# Editing a minibinder against aldose 1-epimerase

The target is aldose 1-epimerase from Ascidiaceihabitans.

Target sequence: MTDKFTLSCGPLHAEVLAQGATLSRLRYVKRDLLLGFEDSANHANIPIFAGPLVGPIANRLANGQLVIDGKTYQMQCNENNRTTLHSGDSGLHAIHWTASDVTPTQITLKCVLEDGVGGLPGLRKFTATYRLTANALSLDITATTTQKTPMNIAHHPYWALDKTISDTKLWVAGDRYVEVDNANIPTGQTPKTEGTVLDFNTLRYLPRAKNIDHCVCLPGSKHMTPRHIVTLQASDGLCVDIDSTEAGLQVYDGAGLPQNATCASFPHALAPYAGVALEPQGWPDAPNHASFPDILLAPGDTYRQTTRYRISKR

Starting binder sequence: SIRVRNTPRLRRFLASFRQSPALGPAGAANITFNKDSDDDDGGLSWTFNLDKFPPAARERLLRFLEQ

Folding the sequences together gives this model.
Amino acid sequence: MTDKFTLSCGPLHAEVLAQGATLSRLRYVKRDLLLGFEDSANHANIPIFAGPLVGPIANRLANGQLVIDGKTYQMQCNENNRTTLHSGDSGLHAIHWTASDVTPTQITLKCVLEDGVGGLPGLRKFTATYRLTANALSLDITATTTQKTPMNIAHHPYWALDKTISDTKLWVAGDRYVEVDNANIPTGQTPKTEGTVLDFNTLRYLPRAKNIDHCVCLPGSKHMTPRHIVTLQASDGLCVDIDSTEAGLQVYDGAGLPQNATCASFPHALAPYAGVALEPQGWPDAPNHASFPDILLAPGDTYRQTTRYRISKR
Amino acid sequence: SIRVRNTPRLRRFLASFRQSPALGPAGAANITFNKDSDDDDGGLSWTFNLDKFPPAARERLLRFLEQ
């Protein structure tokens, strides 16, 4: 059974797994840009969400509950028996997607969640397409539903441009963030990033030992076409620029990354702060906050998300 | 330290436990994934150095292991 696909265009090389529609490797020439594992099975065996799609509700949902048109739906509370994280055991990361339209530079992946799977309504159909050019990897996600249902999908790569995130500089388009409580549940407030650990309004080094796991509010609401939202600059001048359609960006500094003793990983060993996750998404817990951008998908509408990862040397 | 097989049940627990605010980076650094090369495909395990865990995280892991 073929479950790993390779893409190549000029200096860029990518590996994609059918499991979770996972981007398991992105290389510029011989340099690995993402945390990954030499044995691709470890993307499932090591539960850090290294490169899959997470959804249909990415990030946290308080009490695993949401209300749609007066009806309460319950998702699995896989985090501390109180919160849903990344849609739980039935999430998109845990699905074996079906590959189609495979070329040297493109792959399309599809999956279906039957009505009620994951505690959510609707027969939901998902399509994810990775396209590689000589200087960029694009990801296009679409979804449809037969019943009104939430839809907030995030791609979950860990960028590892330097041995530790504190040697890498980050810029993020956005001057507010989604405030969270001690359980990482949104309070409903969106304070300014200025003067906080989340102030990335100018390109600066990522801090270490600050436990960042927050959603930055991106300019405007969700866009029809992707716009530049991130610059990530390595110590040697390699840059990743991210364009996205989404209304938010989750920034996770990797404080919870475990060690790996005898399993090979790239570009370096796993450890706390070995990579930074940058996840374009809607805002966490949005169904429970009337002031947050709406993530509901109606029958007859198509959910669309586009991300572009542009690679350059400066 | 305690060594535990990488079962589906443990993987599901760890998916959220390692990101728990109660664990933090000091706790996470004391969670190690292993492959025991002489075991067949099932030689995957995790080592937890519990003495280095914050107390709430240690208690939660121990409760999980008892079940």

All structures and binding outcomes here are computed predictions, and none has been measured.

## Design 1: P25A/F33L

Scoring P25A/F33L gives a predicted gain over the starting binder. In the binder's second helix, A25 rests against target A255 and Y273, as proline does. In its second strand, L33 keeps the backbone hydrogen bonds to target Q259 and A261 and the contacts with I46 and C263, while trading N45 for N260.

Binder K35 now also lies against target T262 and C263, and binder L44 reaches target I46. The smaller leucine may let the strands settle more snugly, though this pair cannot separate the two edits. Both carry forward as the reference.

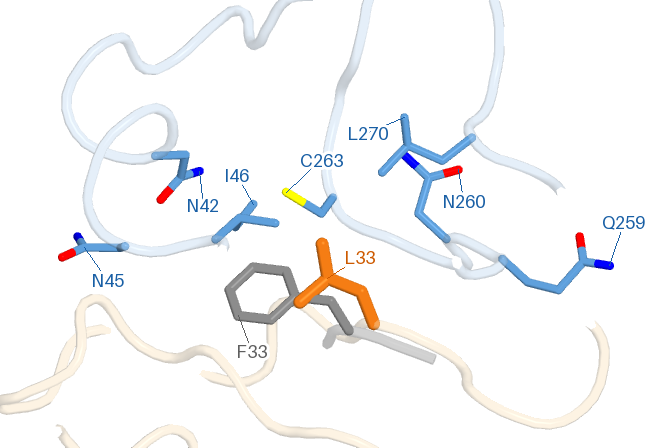
F33L near target N45, I46, N260 and C263, with the old side chain gray, the new one orange and target residues blue. Dashes in these pictures mark polar contacts in a single prediction; the text goes by what most predictions agree on, which may be fewer bonds.

## Design 2: P21S

With P21S, the binder's predicted affinity for the target falls. P21 sits in a binder loop against target A183 and N184. Serine exchanges those contacts for a hydrogen bond to the backbone of target N182, and binder L33 loses target N260. The new bond probably cannot repay the packing and loop stiffness that a proline ring supplies. The reference stands.

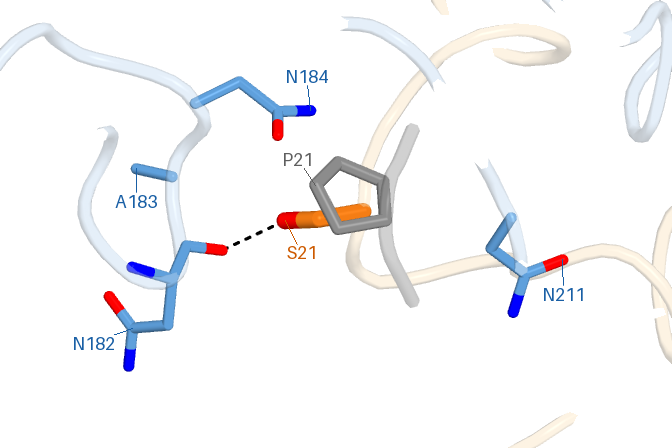
P21S beside target N182, A183 and N184.

## Design 3: Q19H

The Q19H variant is predicted to associate with the target far less readily than the reference. In the binder's first helix, Q19 touches target Y252 and makes a backbone hydrogen bond to target R60. Histidine keeps only the Y252 contact. Next door, binder R18 loses its bond to the backbone of target P47 and meets target P258. The rigid ring may shift this part of the helix out of hydrogen-bonding position. Q19 stays.

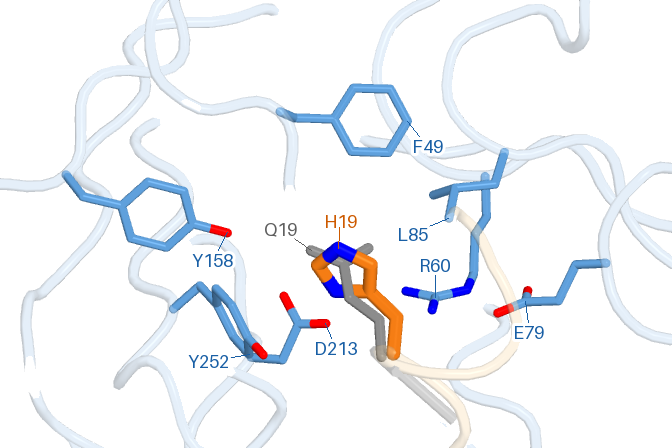
Q19H among target F49, R60, L85 and Y252.

## Design 4: P21S/L33F

For P21S/L33F, the computed verdict is a large loss. Binder S21 again swaps target A183 and N184 for the N182 backbone. The restored binder F33 keeps the strand's hydrogen bonds but lacks the contact with target N260, while binder K35 and L44 stop packing against target T262 and I46, respectively.

The loss exceeds that of P21S alone, which suggests that leucine fits position 33 better than phenylalanine. Neither edit is kept.

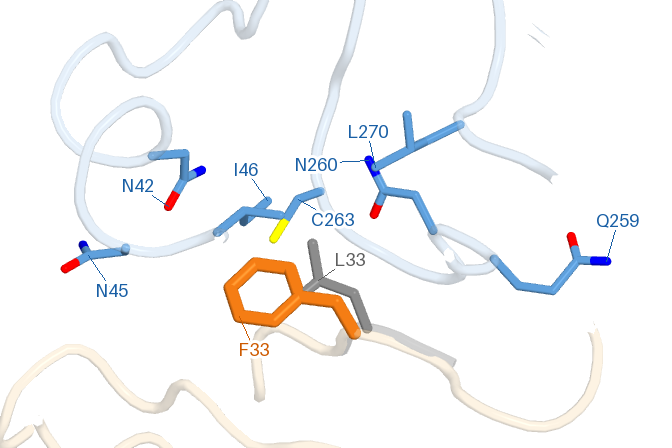
L33F with target I46, Q259, N260 and C263.

## Design 5: K35R/R63V

With K35R/R63V, modelled affinity drops. On the binder's second strand, R35 retains the backbone hydrogen bond and packing with target T262 but no longer touches C263. Position 63, in the binder's third helix, has no lasting contact with the target as either residue. The cost could come from losing C263 or from valine's poor fit to helical geometry, and the pair leaves this open. Both edits are dropped.

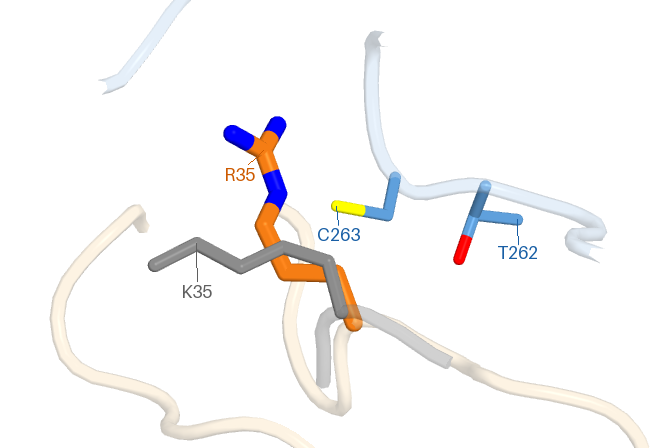
K35R next to target T262 and C263.

## Design 6: R11L

The R11L variant is expected to bind much less readily than the reference. R11, in the binder's first helix, lies against target N45. With leucine there, the binder cannot be placed reliably on the target. A long side chain with a polar tip may suit this spot better than a hydrocarbon, but the N45 contact alone does not explain so large a loss. R11 is retained.

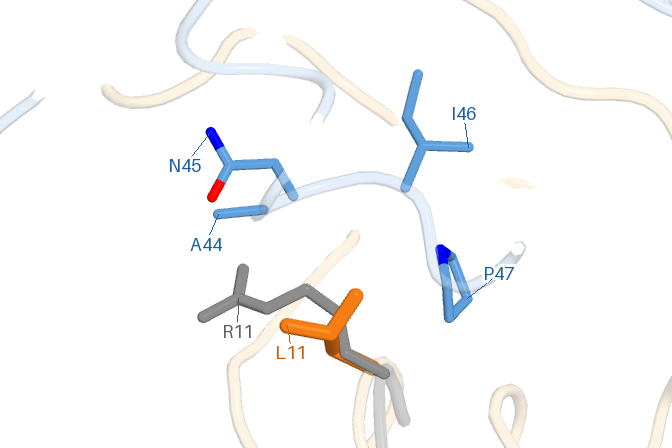
R11L alongside target A44, N45, I46 and P47.

## Design 7: A15F

A15F scores as a predicted loss. A15, in the binder's first helix, sits against target F49. Phenylalanine keeps that contact and extends to target P47 and H93. Elsewhere, however, binder A25, T32 and L33 part from target A255, A261 and N260, respectively. The ring seems to act as a wedge, adding local contact at the expense of the wider fit. The reference is unchanged.

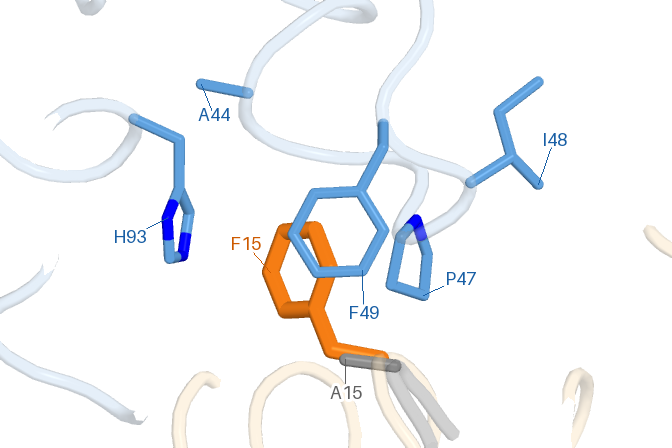
A15F near target P47, F49 and H93.

## Design 8: A28L/L33F

With A28L/L33F, predicted affinity falls sharply. In the reference, A28 of the binder's second helix meets target G256, and binder L33 nestles among target I46, N260 and C263. The variant yields no dependable bound structure to compare. Glycine permits a close approach, so leucine at 28 may be too bulky, but L33F is also suspect after design 4. Neither edit carries forward.

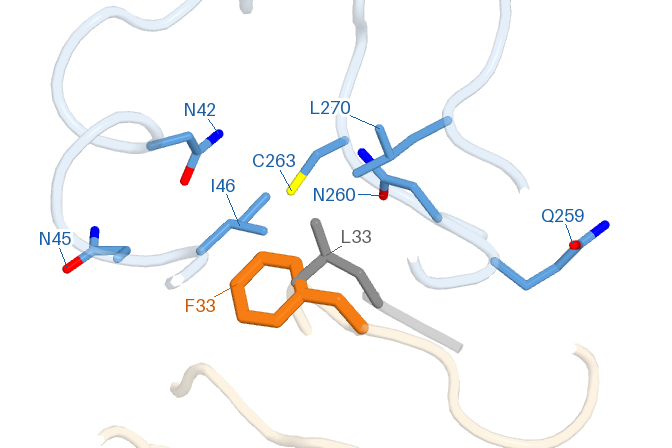
L33F in the neighborhood of target N45, I46, N260 and C263.

## Design 9: A15V/I31R

In the model, the A15V/I31R variant engages the target far less readily than the reference. I31, on the binder's second strand, covers target P258 and pairs backbone to backbone with Q259. Arginine gives up both for a hydrogen bond to the backbone of target G256.

Binder V15 contacts target L85 instead of F49, and its helix rearranges: binder S16 moves from target N78 and E79 to N80, and binder R11 touches target P47 as binder R18 loses its bond there. Weaker strand pairing and a displaced helix could each contribute. Both edits are discarded.

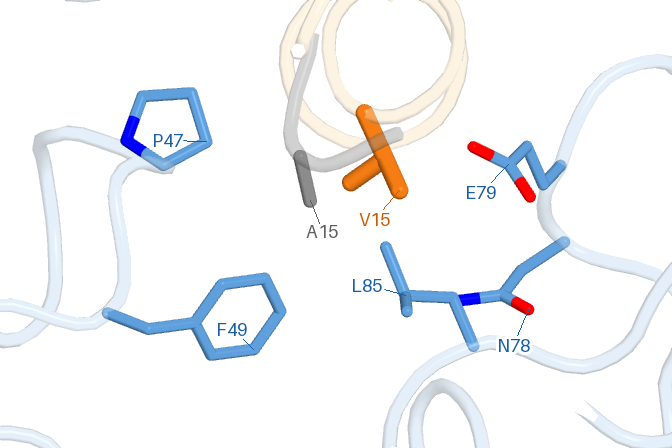
A15V with target F49, N78, E79 and L85.

## Design 10: A15L/A29V

The predicted verdict on A15L/A29V is a loss. Binder L15 keeps target F49 and adds N78 and L85, while V29, in the binder's second helix, only grazes target P272, where alanine packs. Binder R11 gains target P47, and binder R18 gains target Y252 but loses its bond to P47. Binder S16 lets go of target N78 and E79.

As with phenylalanine and valine, extra bulk at 15 appears to disturb other contacts, although A29V may share the cost. The reference keeps both alanines.

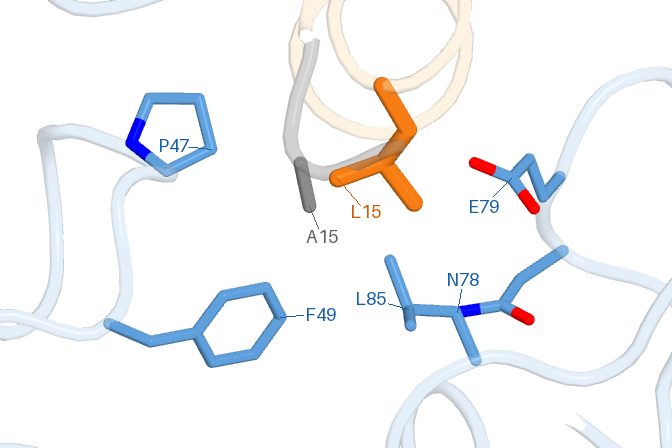
A15L amid target P47, F49, N78 and L85.

## Design 11: Q19E/L33F

With Q19E/L33F, computed affinity drops steeply. No trustworthy binding arrangement emerges, so it is unclear what becomes of binder Q19's contacts with target R60 and Y252, or of binder L33's strand pairing. Glutamate has nearly glutamine's shape, and partly burying its charge may be costly even near an arginine. Its effect cannot be separated from that of L33F, and neither is adopted.

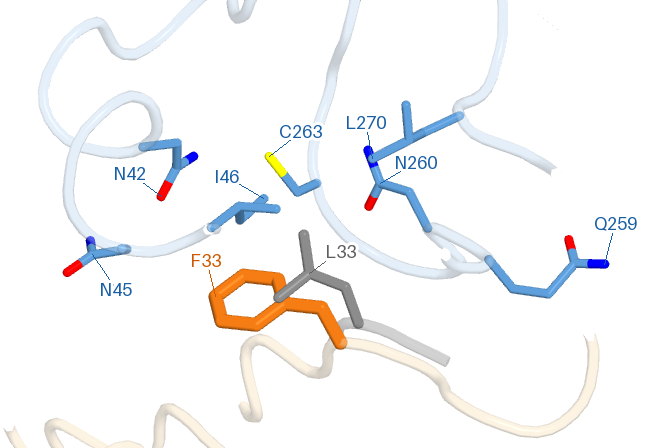
L33F beside target I46, Q259, C263 and L270.

## Design 12: A28V

The A28V variant is predicted to associate far less readily than the reference. Binder A28 fits against target G256, whereas valine leaves the binder's placement uncertain. Unlike design 8, this design isolates position 28. Even a modest branched side chain appears to be too much where the helix approaches the target's backbone. A28 stays.

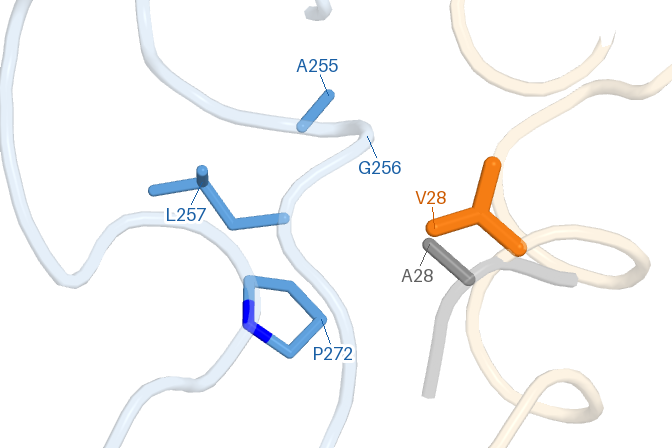
A28V facing target A255, G256, L257 and P272.

## Design 13: R18I

Scoring R18I returns a large predicted gain. R18, in the binder's first helix, lies against target P47 and I48 and hydrogen-bonds to their backbones. Isoleucine gives up those bonds and the P47 contact, keeps I48 and reaches target G256. Binder Q19 gains target L85, while binder T32 loses target Q259.

A compact hydrophobic side chain probably fills the space between target I48 and G256 without the cost of stripping water from a charged group. R18I joins P25A/F33L in the new reference.

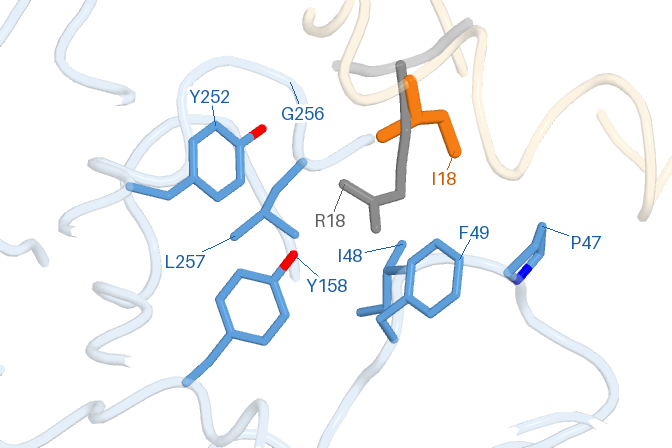
R18I among target P47, I48, Y252 and G256.

## Design 14: I31D

With I31D, predicted affinity falls far below that of the new reference. Binder I31 rests on target P258 and shares a backbone hydrogen bond with Q259, but the aspartate variant has no reliably modelled complex. Short, charged and poorly suited to strands, aspartate likely undermines both the nonpolar packing and the pairing. I31 is retained.

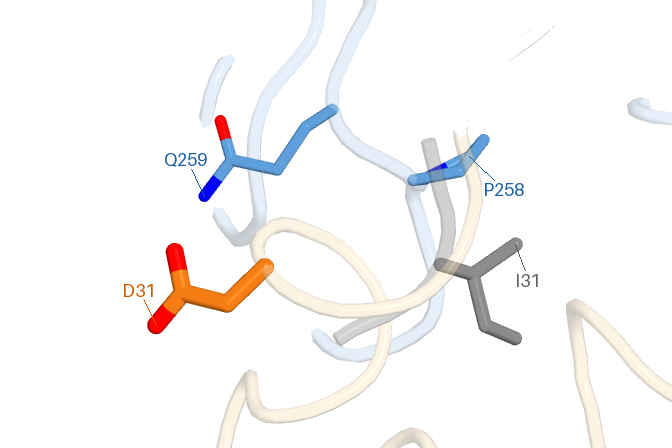
I31D near target P258 and Q259, with the variant laid onto the reference's pose.

## Design 15: A28R

The A28R variant is expected to bind far less readily than the reference. Binder R28 keeps alanine's contact with target G256, adds A255 and hydrogen-bonds to N211, and binder T32 regains target Q259. In the first helix, however, binder I18 loses target I48, and binder Q19 loses target R60 and L85. Making room for arginine may pry that helix away, consistent with the crowding inferred for leucine and valine. The edit is dropped.

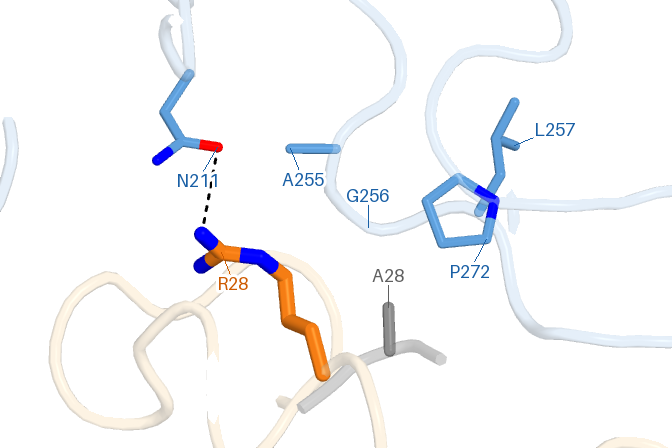
A28R with target N211, A255 and G256.

## What the target wants from a binder

The best design overall is design 13, which carries R18I/P25A/F33L and is predicted to bind far better than the start.

Final binder sequence: SIRVRNTPRLRRFLASFIQSPALGAAGAANITLNKDSDDDDGGLSWTFNLDKFPPAARERLLRFLEQ

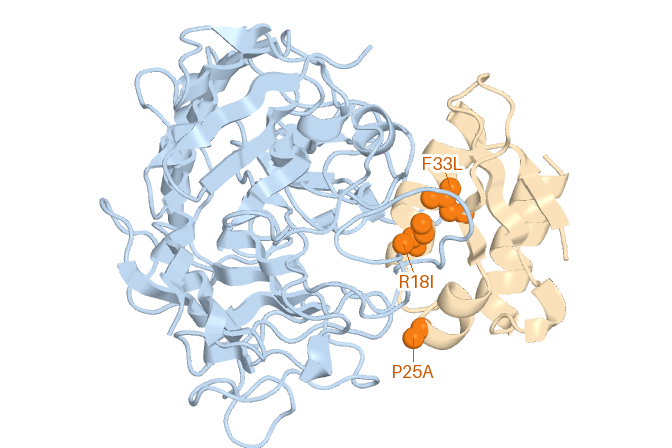
The whole final complex, with the target pale blue, the binder pale orange and the R18I/P25A/F33L side chains as orange spheres.

In the binder's first helix, the predictions favor hydrophobic isoleucine at 18 against target I48 and G256, arginine at 11 beside target N45, and glutamine at 19 near target R60 and L85. In the following loop they prefer proline at 21, against target A183 and N184.

Along the binder's second strand, they favor backbone pairing with target Q259 and A261, supported by nonpolar isoleucine at 31 and, probably, leucine rather than phenylalanine at 33. Binder A25 and K35 also touch the target, but neither position is tested alone.

Where the binder approaches target F49 and G256, the predictions favor alanine at 15 and 28. They disfavor bulk at those two positions and, apparently, charge at 31. Added contacts or hydrogen bonds are no guarantee of a predicted gain, since a side chain that reaches farther can unseat the rest of the interface.